The target is a Hedgehog/Intein (Hint) domain-containing protein from Dinoroseobacter.

Target sequence: MAPLVRPPVPVTVSNGADATAQPSVLARFDSHCIEQGARSFCARKPEIVTRLLPAFGILAQGTQIRVPTGSVAIEDLGLGDTIAPGDGGTAQITWIGEVTLRPDALDTPWLRRVQPERFGFGRPLSDSILGAAAEVQLGGARDISKPLSTFGHDDMITALVPQAPVRMFQIACASPAWAVANGLSIRTLNTDGFLSRQPDLLAQMFARFMPGLTTRPAPERFVTASPFRRARLG

Starting minibinder: MTKKELFQEFLDFNLEVQDFLEEVDVSEDDEEEVKANYADFLLEIHKSWDKITVEELEEMINEYIDELLDMLIEILEK

Modelled complex:
């Protein structure tokens, strides 16, 4: 039996998302770490949504993730579950981020539809809905990736504007891993790396209310953490 | 590190706070609350300057920053 041509995956409404039913909430971020730390954050400012989406809004609900026993939809994976990364072996999920994103939260569309085999044979196997910041593994390069947003004018990678709130996900593993999402290798989140790229104020704020974005305890102080020099003695 | 150097780093950090408040376009009431809290802290530092060590200044600054971060997070969740 030949594989069926899968119809385009519609962007489905997350109709149980209480927070995004409120007119002023643009996105609800849910952070879960393996040590039972969980927190929800209802973002009301687009500037904050824009900064958190690259860590949370990568894999749309329904995306099939390769596991040792086959595939599992991203929304059905839990902390401690094992995935089968693109480089072989196994990796254990230590953090899960979820975002329920209102369609009008940002001026620029966040979602991308990637047509089958845009990145090579079976990559992806089917139409895939991913976030603009999804880090796609480049062909033969073992540890090189690019965000979907950097693939400019391309008929096979198109922006989507959903009609209703969408659920999106990201995972982090105990060690760096490539999640195979609908056959396409996507970099899992380096949570400490994400925070280190934020301005110092935002990194401290995010670490304080989004558990699992760092593997280290929150610093007791900001000023002595040795910010990179702004000026030598002002 | 001297008190003056530490305090200058704190003043520079507050520029990040001002940039943040502008970036997220907080309400006038919230911006005024943050500014008033900052002004009150600066007055406290001024009154204590000759009486505190650099270690005591650092402790005062860290306590202020903890309170500030809680305030900013509350503003974001409004």
């Amino acid at each position: 039996m030949a594989p069926l041509v899968r119809p385009p995956v519609p962007v489905t409404v997350s109709n149980g998302a209480d927070a995004t039913a409120q007119p002023s909430v643009l996105a609800r971020f849910d952070s879960h770490c393996i040590e039972q730390g969980a927190r929800s954050f209802c973002a009301r400012k687009p500037e904050i949504v824009t900064r958190l989406l690259p860590a949370f809004g990568i894999l749309a609900q329904g995306t099939q993730i390769r596991v040792p026993t086959g595939s599992v939809a991203i929304e059905d994976l839990g902390l401690g579950d094992t995935i089968a990364p693109g480089d072989g072996g196994t990796a254990q999920i230590t953090w899960i981020g979820e975002v329920t994103l209102r369609p009008d939260a940002l001026d620029t569309p966040w979602l991308r539809r990637v047509q089958p085999e845009r990145f090579g044979f079976g990559r992806p196997l089917s139409d895939s809905i991913l976030g603009a910041a999804a880090e796609v593994q480049l062909g033969g390069a073992r540890d090189i990736s690019k965000p979907l947003s950097t693939f400019g004018h391309d008929d096979m990678i198109t922006a989507l504007v959903p009609q209703a709130p969408v659920r999106m996900f990201q995972i982090a593993c105990a060690s760096p891993a490539w999640a195979v999402a609908n056959g396409l290798s996507i970099r899992t989140l380096n949570t400490d790396g994400f925070l280190s790229r934020q301005p110092d104020l935002l990194a401290q704020m995010f670490a304080r209310f989004m558990p699992g974005l760092t593997t280290r305890p929150a610093p007791e102080r900001f000023v002595t953490a040795s910010p990179f020099r702004r000026a030598r003695l002002g | 590190m001297t008190k003056k150097e530490l305090f200058q780093e704190f003043l520079d950090f507050n520029l990040e706070v001002q940039d943040f408040l502008e970036e997220v376009d907080v309400s006038e009431d919230d911006e005024e609350e943050v500014k008033a809290n900052y002004a009150d802290f600066l007055l406290e530092i001024h009154k204590s300057w000759d009486k505190i060590t650099v270690e005591e200044l650092e402790e005062m600054i860290n306590e202020y920053i903890d309170e500030l971060l809680d305030m900013l997070i509350e503003i974001l969740e409004k």

All structures and effects on binding described here are computed predictions, not measurements.

## Round 1: E16F/I61T/L76A

In binder helix 1, Glu16 hydrogen-bonds to the backbone of target Leu201, near the like-charged Asp200. In helix 3, Ile61 has no steady contact, while Leu76 rests on target Phe41, Ile48 and Met205. E16F/I61T/L76A makes predicted binding much weaker. No reliable pose emerges. Alanine probably leaves Leu76's hydrophobic site underfilled, though the three substitutions cannot be separated.

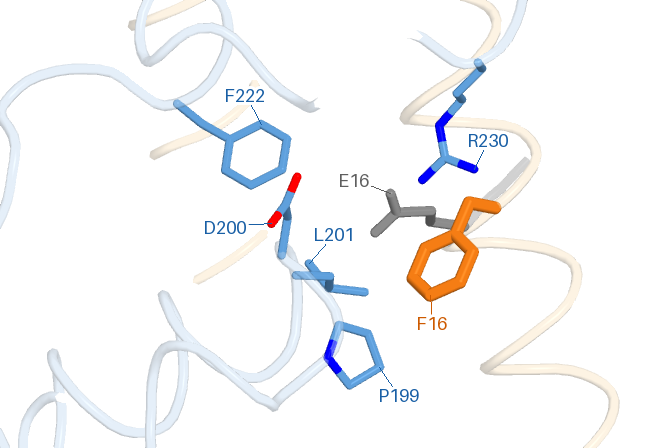
E16F overlaid on the earlier pose near target Asp200 and Leu201, with the old side chain gray, the new one orange and target residues blue. These views use one predicted model apiece and draw its polar contacts as dashes; the text counts only contacts that most of the models share.

## Round 2: E16P/F20M/L76V

Glu16 and Leu76 change again, along with Phe20, which covers target Leu201, Leu202 and Met205. The E16P/F20M/L76V mutation severely compromises predicted affinity. The binder finds no convincing placement. Proline may disrupt helix 1, and the other substitutions reduce hydrophobic bulk.

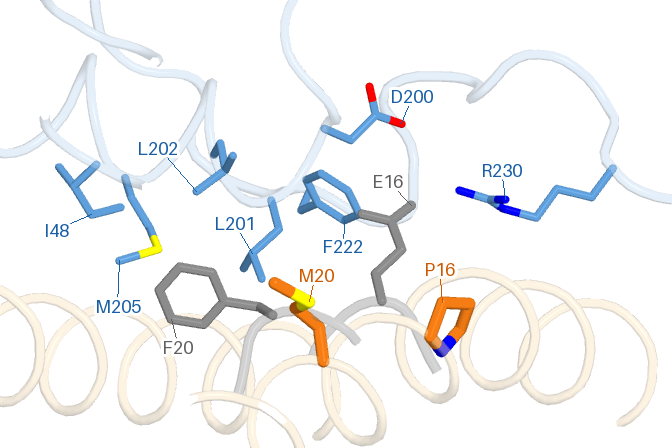
F20M and E16P overlaid on the earlier pose near target Asp200, Leu201, Leu202 and Met205.

## Round 3: E9Q

Glu9, in helix 1, has no consistent target partner. Our model estimates that E9Q leaves binding about the same. Gln9 grazes target Phe222 and Val223, and binder Leu6 and Ile61 now meet Phe222. The charge here seems to matter little, and the starting design remains the incumbent.

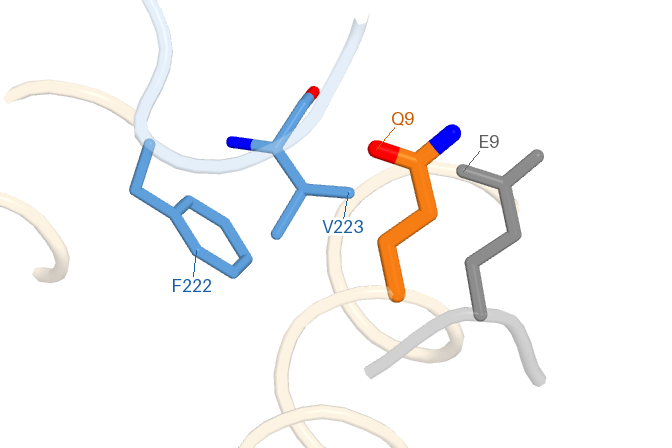
E9Q beside target Phe222 and Val223.

## Round 4: F13M/D66L

Phe13 in helix 1 touches target Leu201 and Phe222, and Asp66 in helix 3 forms a salt bridge with target Arg208. In this binder, F13M/D66L sharply reduces predicted binding. The pose becomes uncertain, plausibly because an aromatic ring and a charge pair disappear together.

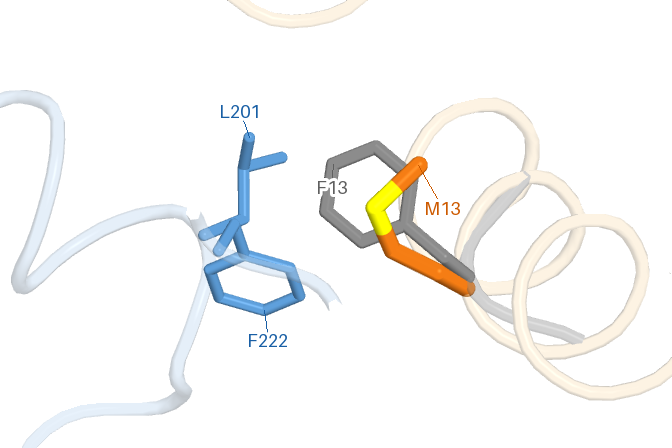
F13M overlaid on the earlier pose near target Leu201 and Phe222.

## Round 5: E23Q/I65T/E77D

Glu23 contacts target Glu47 and pairs with Arg51, while Ile65 lies against target Phe222. Near the binder's end, Glu77 touches target Phe41 and makes a backbone hydrogen bond with Arg44. With E23Q/I65T/E77D, computed binding suffers badly.

The binder shifts. Gln23 and Thr65 only skim the target, Asp77 bonds to the backbone of target Cys42, and binder Val24 and Ile73 lose target Ile48 and Met205, respectively. The missing salt bridge and reduced hydrophobic contact probably both contribute.

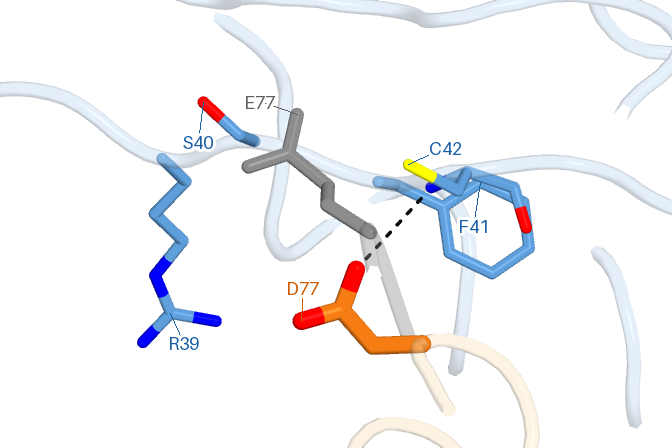
E77D beside target Arg39, Phe41 and Cys42.

## Round 6: L6A/I65L/E77Q

Leu6 has no steady contact, Ile65 meets target Phe222, and Glu77 engages target Phe41 and Arg44. L6A/I65L/E77Q makes predicted binding weaker. Gln77 preserves both contacts, and binder Glu16 gains a hydrogen bond to the backbone of target Asp200. Leu65 now meets target Phe228, which Ala6 brushes. Giving up Phe222 may be the cost.

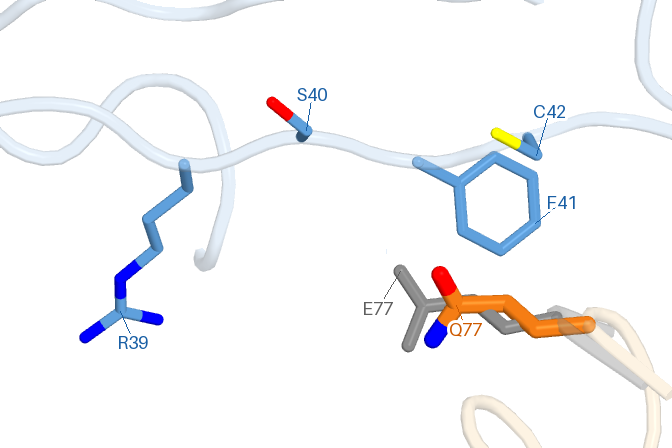
E77Q beside target Arg39, Phe41 and Cys42.

## Round 7: L72V/L76Q/E77Y

Leu72 sits on target Leu201 and Met205, a helical turn from Leu76 and Glu77, which both touch target Phe41. The L72V/L76Q/E77Y mutation greatly compromises expected affinity. No dependable pose results. A polar glutamine in Leu76's hydrophobic site is a likely cause, and this is the third losing variant to replace that leucine.

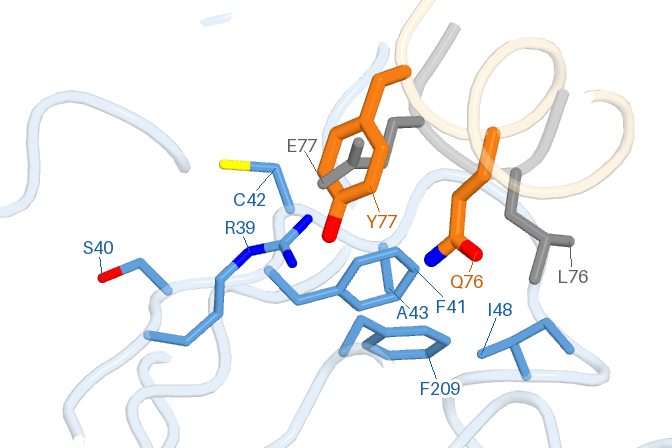
E77Y and L76Q overlaid on the earlier pose near target Phe41, Ile48 and Phe209.

## Round 8: F13H/F20Y

Both phenylalanines touch target Leu201, with Phe13 also reaching Phe222 and Phe20 reaching Leu202 and Met205. Our model estimates that F13H/F20Y greatly diminishes binding. Tyr20 keeps its partners, but His13 only grazes target Asp200, Leu201 and Gln204, and binder Asp25 loses its backbone bond to target Lys45. More polar rings appear poorly suited to this nonpolar surface.

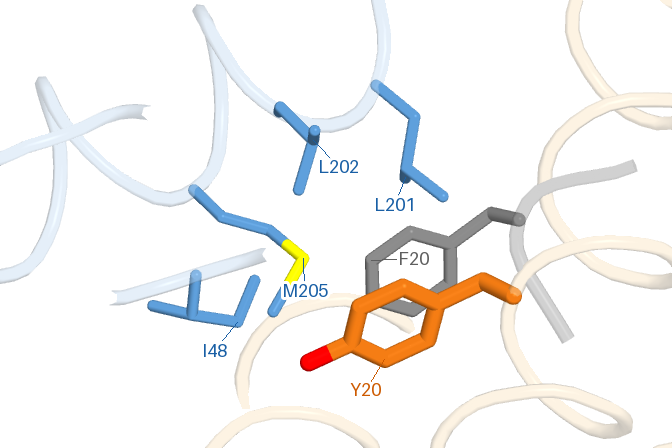
F20Y among target Ile48, Leu201, Leu202 and Met205.

## Round 9: N62Y/D70F

In helix 3, Asn62 lightly touches target Phe222 and Val223, and Asp70 pairs with target Arg208. In this binder, N62Y/D70F markedly reduces predicted binding. The pose shifts, leaving Tyr62 brushing target Ser40 and Arg44, and Phe70 against target Glu47. Losing the salt bridge while adding two bulky rings may dislodge the helix.

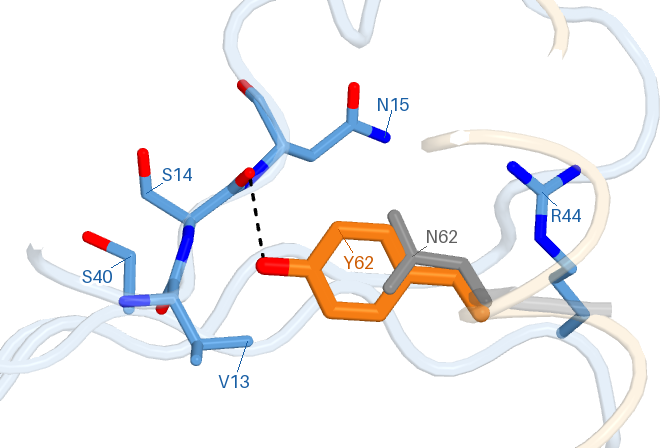
N62Y near target Ser40 and Arg44, with the old binder overlaid on the new pose.

## Round 10: D66K/L69K

Asp66 pairs with target Arg208, and Leu69 lies along target Gln204 and Arg208. With D66K/L69K, modelled binding suffers heavily. The binder has no well-defined placement, probably because two lysines repel the arginine that aspartate attracted.

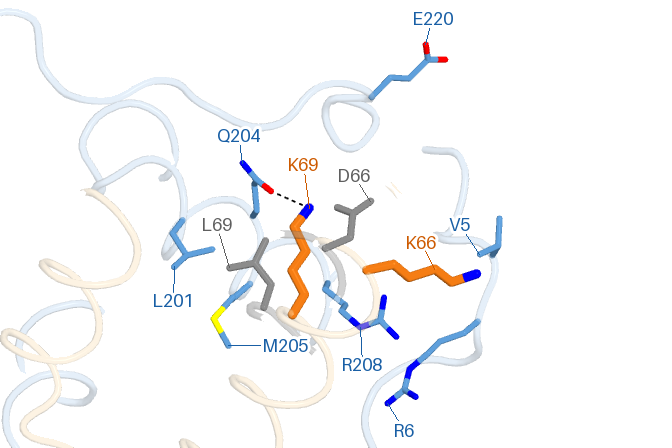
L69K and D66K near target Gln204, Met205 and Arg208.

## Round 11: F13I/E16D/I73E

Phe13 and Glu16 both contact target Leu201, while Ile73 in helix 3 nestles against target Met205, Arg208 and Phe209. F13I/E16D/I73E makes predicted binding far weaker. No trustworthy pose is found. Burying a charge beside Met205 and Phe209 is probably costly, as may be losing Phe13's ring.

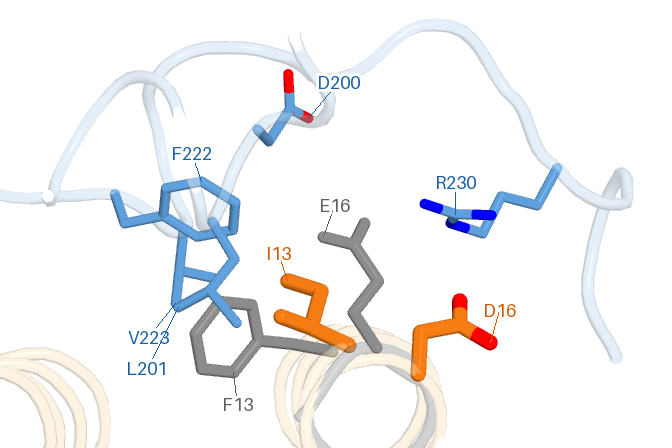
F13I and E16D overlaid on the earlier pose near target Asp200, Leu201 and Phe222.

## Round 12: I61M/L72G

Ile61 has no steady partner, whereas Leu72 contacts target Leu201 and Met205. The I61M/L72G mutation boosts predicted affinity, and this design becomes the incumbent.

The pose shifts: Met61 reaches target Phe222, Gly72 just skims target Met205, and Leu76 gains target Phe209. Binder Asp25 and Lys78 lose their backbone bonds to target Lys45 and Arg44. Methionine's reach may help, or removing Leu72's bulk may let helix 3 settle differently. Neither substitution is tested alone.

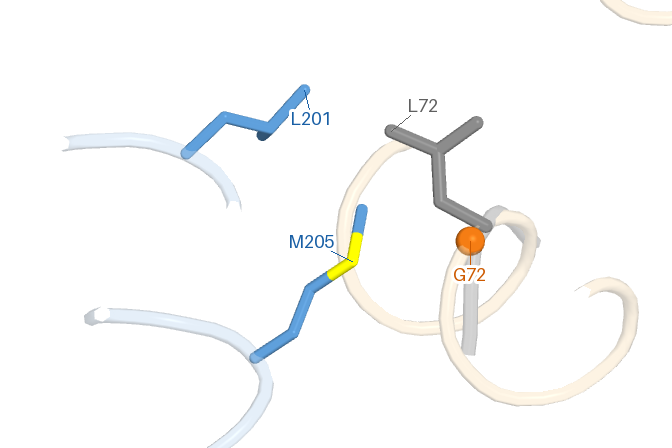
L72G beside target Leu201 and Met205.

## Round 13: I65V/L69D

In the new incumbent, Ile65 touches target Phe222, and Leu69 spans target Gln204, Met205 and Arg208. Our model estimates that I65V/L69D strongly diminishes binding. The binder adopts a different pose, with Val65 and Asp69 merely brushing target Phe228 and Arg229, respectively. Position 69 has now lost with either charge, suggesting that it needs nonpolar contact even beside an arginine.

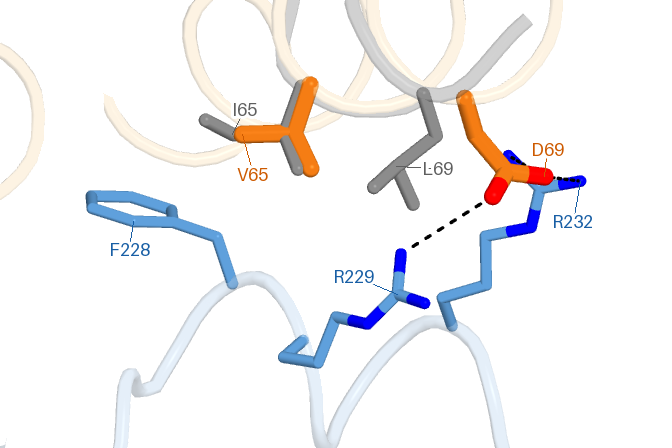
L69D and I65V near target Phe228 and Arg229, with the old binder overlaid on the new pose.

## Round 14: F10L/D25N/E77Q

Phe10 rests on target Phe222, and Asp25, in the loop after helix 1, grazes target Lys45. Glu77 now pairs with target Arg39 and touches Phe41. In this binder, F10L/D25N/E77Q boosts predicted binding, and all three substitutions carry forward.

Leu10 meets target Phe228, and Asn25 skims target Lys45 and Glu47. Gln77 keeps Phe41 and trades the salt bridge for a backbone bond with target Arg44. Binder Leu76 gains target Leu202 and Glu23 moves from target Glu47 onto Arg51, but Glu16 and Val17 lose contacts with target Leu201. These mixed changes offer no clear explanation, and E77Q also appeared in the losing round 6.

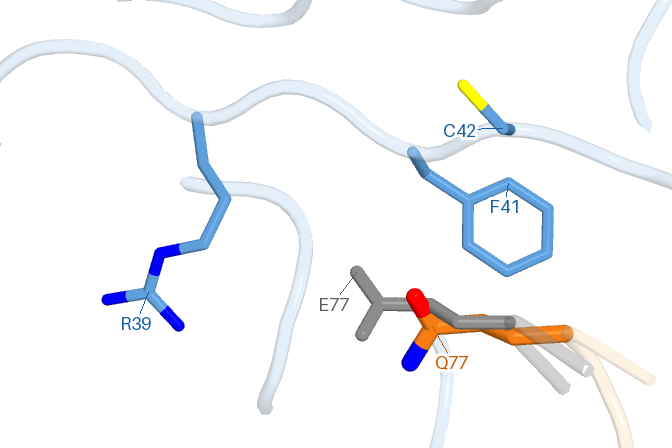
E77Q near target Arg39, Phe41 and Cys42.

## Round 15: E58H/D66Q/L69W

Along helix 3, Glu58 has no consistent contact, Asp66 pairs with target Arg208, and Leu69 covers target Gln204, Met205 and Arg208. With E58H/D66Q/L69W, predicted binding suffers severely. The placement becomes unreliable. Glutamine cannot form the salt bridge, and tryptophan may be too large for Leu69's site.

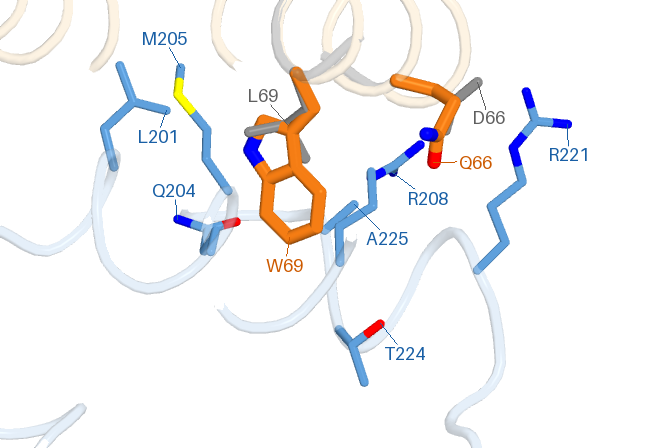
L69W and D66Q overlaid on the earlier pose near target Gln204, Met205 and Arg208.

## Round 16: F13Y/E58R/Q77L

Phe13 now contacts target Leu201, Pro227 and Phe228, Glu58 has no steady partner, and Gln77 engages target Phe41 and Arg44. F13Y/E58R/Q77L makes computed binding weaker. Tyr13 meets target Leu201 and Phe222, Arg58 reaches target Val223, and Leu77 keeps glutamine's contacts. Binder Leu10 gains Phe222, but Leu76 loses Phe41. That loss or the added hydroxyl may outweigh the gains.

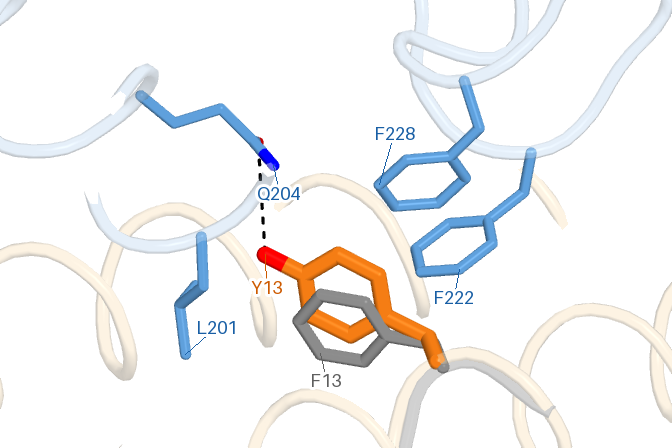
F13Y near target Leu201, Phe222 and Phe228, with the old binder overlaid on the new pose.

## Round 17: I65V

Ile65 in the incumbent lies against target Pro227 and Phe228. The I65V mutation boosts predicted affinity and is kept. Val65 sits on target Arg221 and Phe222, binder Phe13 gains Arg221, and binder Met1 and Glu58 reach target Thr224, the latter through a hydrogen bond.

One fewer carbon may let this target loop fit more closely. The result also points to L69D as the liability in round 13, although the background sequence differed there.

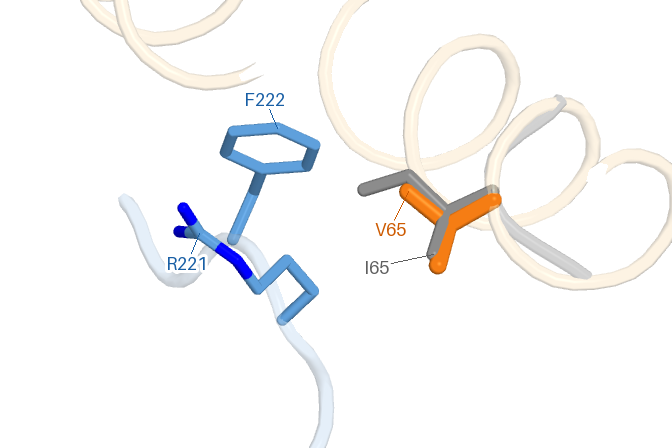
I65V beside target Arg221 and Phe222, with the old binder overlaid on the new pose.

## What the predictions favor

The best design carries F10L/D25N/I61M/I65V/L72G/E77Q. Its predicted binding is far better than the starting design's, and its interface is modelled with confidence.

Final sequence: MTKKELFQELLDFNLEVQDFLEEVNVSEDDEEEVKANYADFLLEIHKSWDKITVEELEEMMNEYVDELLDMGIEILQK

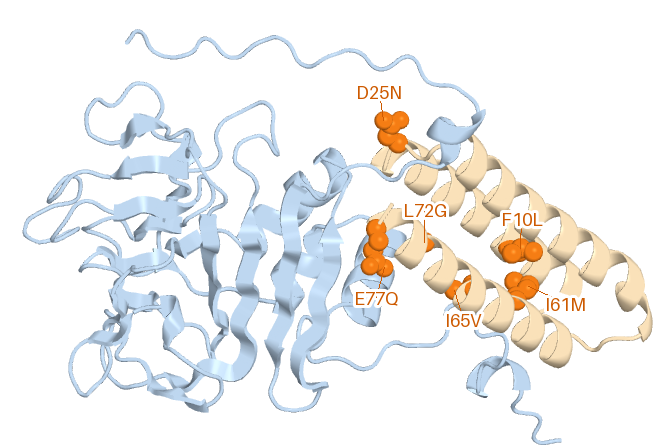
The final complex, with the target pale blue, the binder pale orange and side chains that differ from the start as orange spheres.

The predictions favor a hydrophobic binder face against the target helix bearing Leu201, Met205 and Phe209. Binder Phe13, Phe20, Leu69, Ile73 and Leu76 supply it, with Leu76 also reaching target Phe41 and Ile48. Every variant replacing one of these five lost, though always with other substitutions present. Position 72 can do without a side chain, at least alongside Met61.

At the target loop around Phe222, the favored binder residues are a flexible Met61 and a compact Val65, with Glu58 and Asn62 providing hydrogen bonds. Of the retained substitutions, only I65V has its predicted benefit isolated.

Around the core, the models favor acidic partners for the target's arginines: binder Asp66 and Asp70 for Arg208, Glu23 for Arg51, and Glu16 for Arg221. Binder position 77 touches target Phe41 and makes a backbone bond with Arg44, and needs no charge to do so. The predictions argue against positive charge facing Arg208, polar groups in the hydrophobic core, shrinking Leu76, enlarging Leu69 and proline within helix 1.